Q: How does a binder grip a surface where helices mix leucine and alanine with charged side chains, and loops expose polar backbone? That is the problem at this site on HisH, a subunit of imidazole glycerol phosphate synthase from Turneriella parva.

The target sequence is: MLRLGYPMSKNPRIALLDYGMGNIRSLQKAFEHLGATAKVTGDPREVEAADVLLLPGDGAFVRAMDNLRSRGLIDAIYGAHQKQKIIFGICIGFQLLFESSTEFTGAKGLGLVKGAITRLEKNAEAPAIPHIGWTTTEFKAKSRLGRGIHPHSMFYYVHSYAHRAEHMYAKATTSYGQMFTSVLEHENLFAAQFHPEKSHNAGLKLLANFLEAL

The starting nanobody, numbered sequentially, is: QVQLVESGGGLVQAGGSLRLACIASGRTSGIGVMAWFRQAPGKEREFVAAIYLIGGFTYYGESVKGRFTISRDNAKNTVYLQMNRLKPEDTAVYFCAAVKGFIGRSRIPGGYDFWGQGTQVTVSS

Predicted structure:
């Protein structure tokens, strides 16, 4: 079938969404290090014109969704998804793809991926929340983002919430007192709960694999 | 401004090996990706392998994965293609290609600015 094809140009236009949630410069520099230009933009028209959307950010789920909404980016993201353009969510951007978060009383997300984001539980194996630091990430064999990454490679995490189950689209899982999905890949959707731009050579390899998959 | 010269081609029996080299010279500063493509008579150029000079990440075409290895000289703008377990369908002219900066999709021939003259590889049955 021809269904996988958003026709990707030789030099795809990559939009790095600036919606006021930070983590823009580090991610932009990581792509530039790999030789790819990611244009920082908060303009819905530039988002609509792009071939690839990077959804970055740190901080609160509710604030991130409010910022997307107030800046007119919700419809632009949905339009891109409808056209099967590539969307890559990173850290809070991973979480925003889901239907909801338990942050506050059930904040709604973009709803592109079934399921909810819930708070990590403190226990003997997770003595502090937020989860901060380098933790082993277990990629599945068919992961496109995980291709050629050594087993048990560590990635940098900073989050209090996660999808605390192995999602149907999971391509990697991570344990920090509980198991959670750390990488999603399904059709045009890609997402990582960790920060690949802060994860040294393994993170850089993951971003290179993303660029090669386009 | 950048010159690419391939070497190491020739005639080999099926099951054999060859090692190709590509030497970049001239204004080589800023080359980010080097690659091998091949073209059999009457066919379009086919991606063989690429290496990112930053990080050393490698990518392979499906038809050669597991049999061919791209590598580089750590100190130089030279890349190699080790071709093992060669088959008659590997017969082609092999071209070296390079680009300053990156294109992210190393398998796309149009993303490369510099090309070598090619070297013939012939695999007899």

A: It has to cover nonpolar patches while giving partners to the polar groups it buries. All structures and effects here come from computation rather than experiment.

Q: The first step makes I103E and G111D in the nanobody's CDR3, where both old residues only graze target K10. What happens?

A: The modelled interaction gets weaker, so the start remains the parent sequence, the best design so far. No reliable pose emerges to implicate either acid.

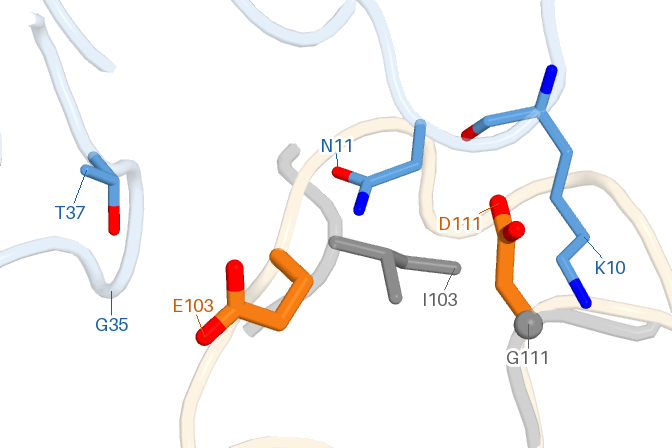
I103E and G111D overlaid on the parent pose near target K10, N11, G35 and T37, with old side chains gray, new ones orange and target residues blue. Dashes in these pictures mark polar contacts in a single prediction; the discussion ignores those that don't recur across predictions.

Q: Binder Y52, in CDR2, and S106, in CDR3, both hydrogen-bond to target E212. What about Y52H with S106G?

A: The pair is expected to reduce affinity and is dropped. Its placement is uncertain, but removing both hydroxyls plausibly deprives that carboxylate of partners.

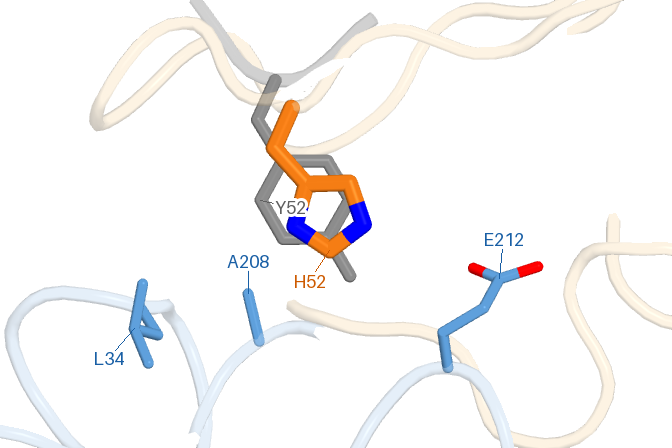
Y52H beside target L34, A208 and E212.

Q: And F102H, in CDR3, where phenylalanine lies against target H33, L34 and G35?

A: This variant is predicted to bind more tightly and becomes the parent sequence. Histidine keeps the contact with target L34, while binder Y52 gains one with target A208. A smaller, polar ring may suit this junction of helix and loop.

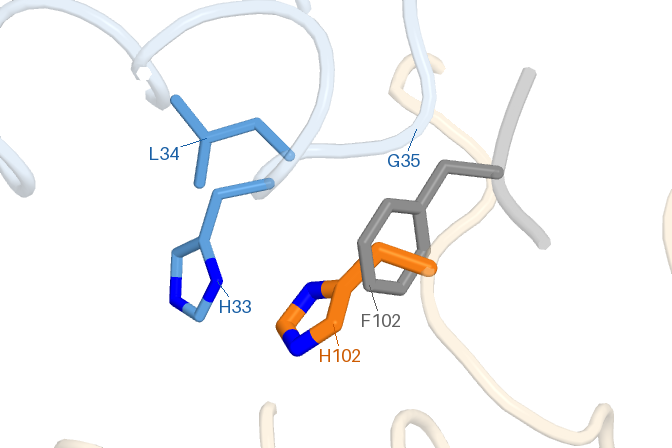
F102H beside target H33, L34 and G35.

Q: What of Y52F with R107L? The tyrosine touches target A208 and bonds to E212, which the CDR3 arginine now only brushes.

A: The modelled interaction gets much weaker, and neither change stays. There is no dependable pose; the missing hydroxyl is a suspect, though R107L could also contribute.

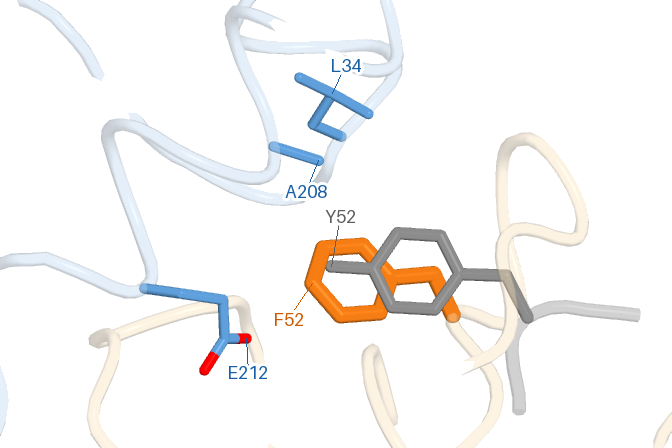
Y52F near target L34, A208 and E212.

Q: Binder Y59, in CDR2, hydrogen-bonds to target K205 and N209 and rests against A208 and E212. Suppose Y59K comes with R107I, at the fringe of target E212?

A: Together they are predicted to destabilize the complex greatly and are discarded. The geometry is unresolved, but lysine might sacrifice ring packing and repel target K205.

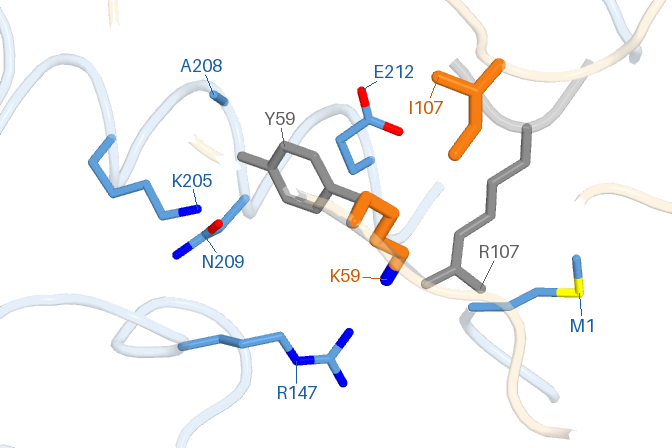
Y59K and R107I overlaid on the parent pose, with target R147, K205, A208, N209 and E212.

Q: Binder S106 bonds to target E212 through both backbone and side chain. How does S106N fare?

A: It is predicted to bind far more weakly, so serine stays. No trustworthy pose results; perhaps only a short hydroxyl side chain fits so close to the glutamate.

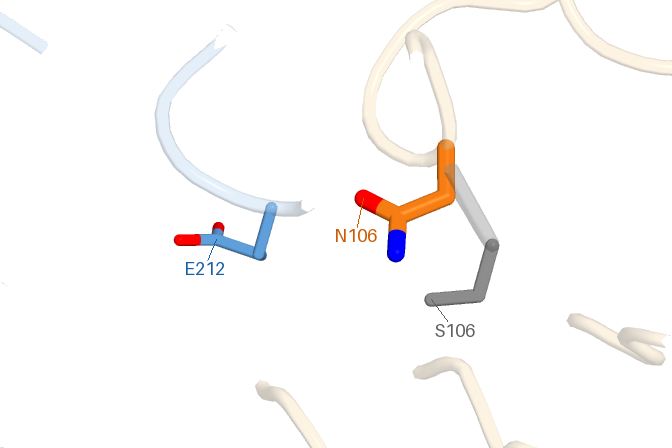
S106N beside target E212.

Q: Neither G32, in CDR1, nor I108, in CDR3, touches the target consistently. What do G32S and I108F do?

A: They are expected to enhance affinity, and both are kept. The pose shifts, with the serine skimming target G35 and the phenylalanine target K10. Binder H102 trades target L34 for a backbone bond with target G35, while binder F57 and R105 meet target L34 and M8, respectively. The benefit may lie in this reseating, and neither change can claim it alone.

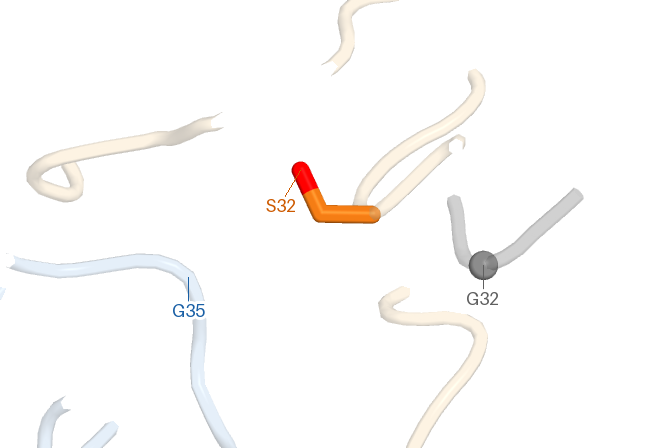
G32S near target G35.

Q: Binder Y52 now sits against target L34, A208 and E212, still bonding to the last. What about Y52R?

A: The modelled interaction gets far weaker, and tyrosine remains. No convincing pose appears, but a charge complementary to target E212 seems a poor substitute for the fitted ring.

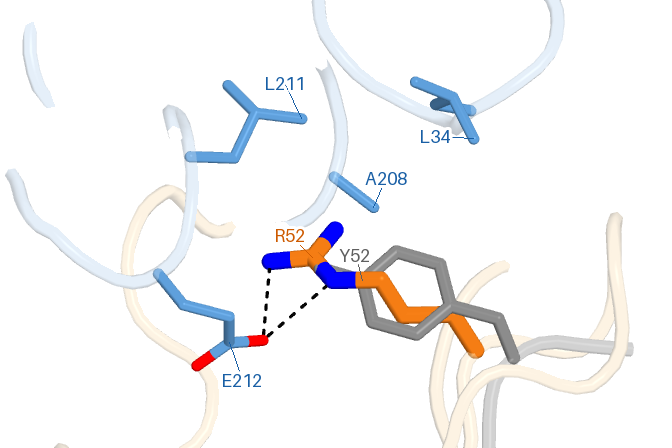
Y52R among target L34, A208, L211 and E212.

Q: And R105M? This CDR3 arginine lies along target M8, P12 and L214 and bonds to the backbone of S9 and L214.

A: That change is expected to reduce affinity sharply and is set aside. Its arrangement is unclear, though methionine's inability to donate side-chain hydrogen bonds probably matters.

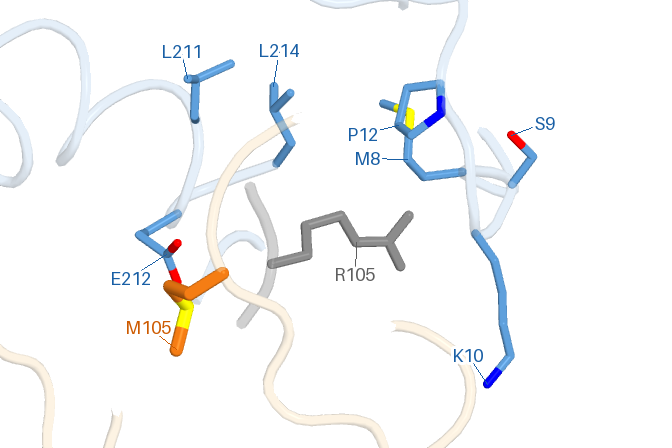
R105M overlaid on the parent pose, with target M8, S9, P12 and L214.

Q: Binder I103 has only glancing contact with target K10, G35, A36 and L211. What follows from I103K?

A: It is predicted to stabilize the complex and joins the parent sequence. Lysine rests on target P12, perhaps using its hydrocarbon stem while its charged tip stays solvated.

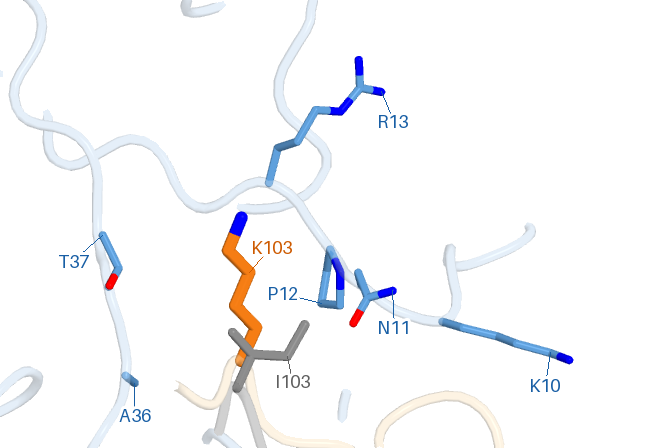
I103K near target K10, N11, P12, A36 and T37.

Q: What if Y52L and K103L replace the ring on target L34, A208 and E212 and the lysine on target P12?

A: The variant is predicted to bind much more weakly, so the parent sequence stands. It cannot be placed reliably; losing the tyrosine's hydrogen bond is one possible cause.

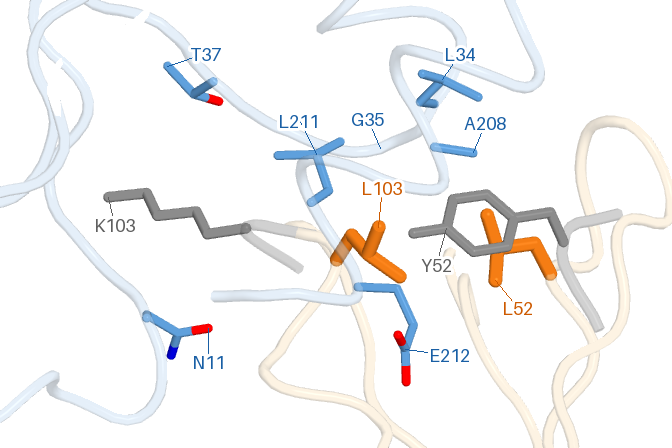
K103L and Y52L with target N11, L34, G35, A208 and E212.

Q: Binder F57, in CDR2, covers target L34, N201, L204, K205 and A208. How about F57Y with K103I, which again replaces the lysine on target P12?

A: A large drop in affinity is expected, and both are rejected. Yet tyrosine adds hydrogen bonds to target N201, and isoleucine touches target P12, I14 and A36. These contacts don't explain the loss, although K103I does undo an earlier gain.

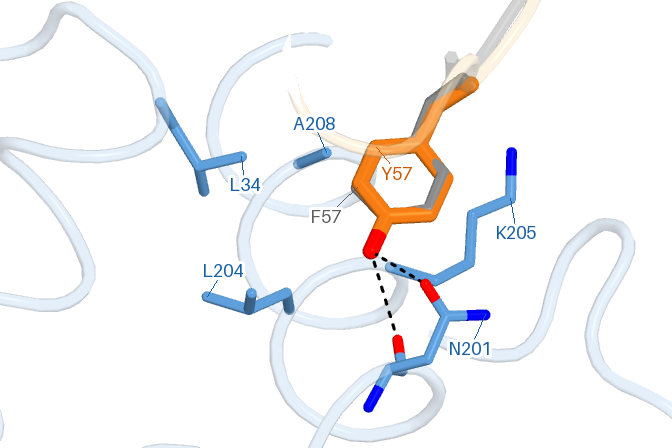
F57Y against target L34, N201, L204, K205 and A208.

Q: What about G30S in CDR1 with G56D in CDR2, where neither glycine has a lasting target contact?

A: The modelled interaction gets stronger, and both carry forward. Neither new residue engages the target steadily, but binder H102 gains a bond to the backbone of target P12. The effect may be indirect, through loop shape.

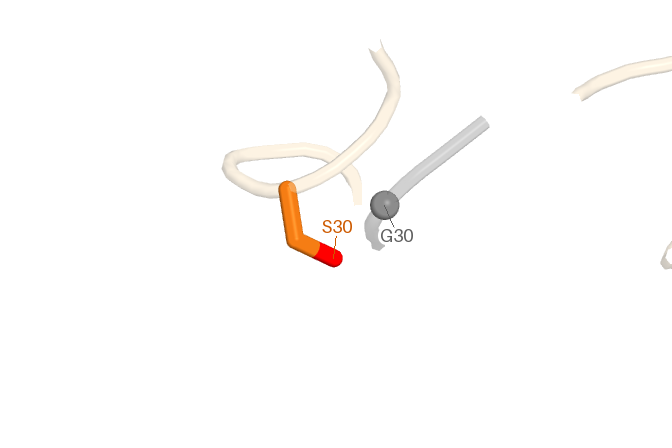
G30S, with no target residue close enough to draw.

Q: How does Y52W do in the tyrosine's place against target L34, A208 and E212?

A: It is predicted to destabilize the complex severely and is not kept. Tryptophan retains those contacts, including the hydrogen bond, and adds target L211, while binder R105 and S106 gain backbone bonds. However, binder F57 loses target L34, and binder H102 its bonds to target N11 and P12. The bulkier ring may displace its neighbours.

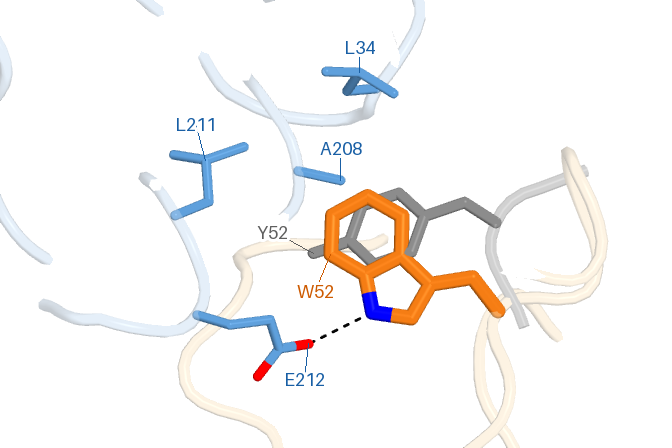
Y52W among target L34, A208, L211 and E212.

Q: Binder H102 bonds to target N11 and the backbone of P12 and T37, and touches A36 and T37. What does H102W bring?

A: Much weaker predicted binding, so histidine stays. Tryptophan spreads over target P12, G35, A36, L211 and L214 and bonds to G35 through its backbone. Binder K103 loses its own bond there and a salt bridge to target E212, and binder R105 a backbone bond to target K10. Extra packing apparently cannot repay the disrupted polar network.

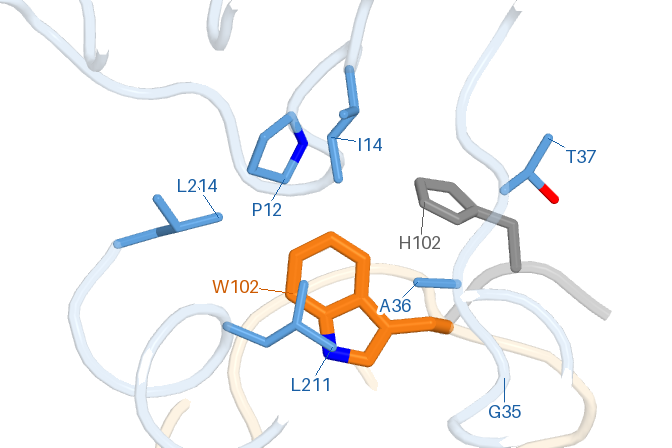
H102W among target P12, G35, A36, L211 and L214.

Q: And Y52H with H102P, changing the partners of target E212 and of target N11, P12 and T37?

A: This step is expected to reduce affinity greatly, leaving the parent sequence unchanged. Without a credible pose the cause is uncertain, but proline cannot donate hydrogen bonds, and histidine lacks tyrosine's reach.

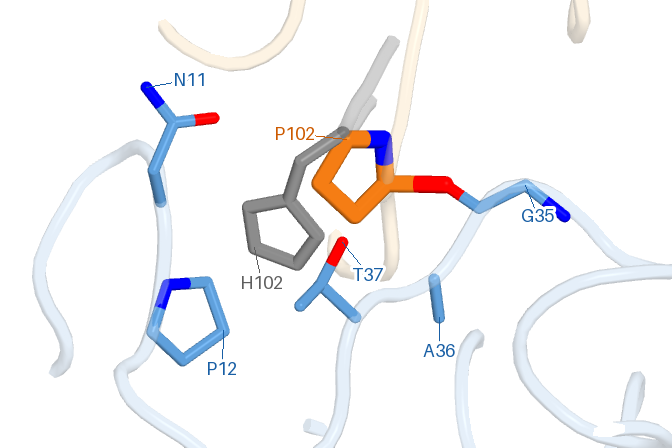
H102P near target N11, P12, G35, A36 and T37.

Q: Which design comes out best overall?

A: The one carrying G30S, G32S, G56D, F102H, I103K and I108F. It is predicted to bind far more tightly than the start, with a confidently modelled interface.

Its sequence is: QVQLVESGGGLVQAGGSLRLACIASGRTSSISVMAWFRQAPGKEREFVAAIYLIGDFTYYGESVKGRFTISRDNAKNTVYLQMNRLKPEDTAVYFCAAVKGHKGRSRFPGGYDFWGQGTQVTVSS

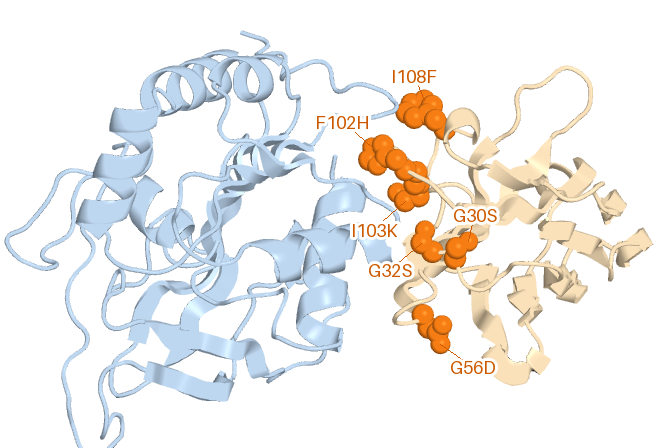
The final complex, with the target pale blue, the binder pale orange and side chains that differ from the start as orange spheres.

Q: So what does this target want from a binder?

A: The predictions favor CDR2 aromatics, Y52, F57 and Y59, across the target's helices, with the hydroxyls of binder Y52 and S106 and the charge of K103 meeting target E212. Along the target's loops they favor a compact polar ring at binder position 102 and arginine at 105, both bonding to exposed backbone. Binder F108 rests on target K10, but like S30, S32 and D56 it is supported only as half of a pair.

The clearest things to avoid are arginine or tryptophan at 52, tryptophan at 102, methionine at 105 and asparagine at 106. Replacements at 57, 59 and 107 fare poorly too, though only combinations speak to that. Overall, the predictions favor preserving well-fitted polar contacts over adding bulk.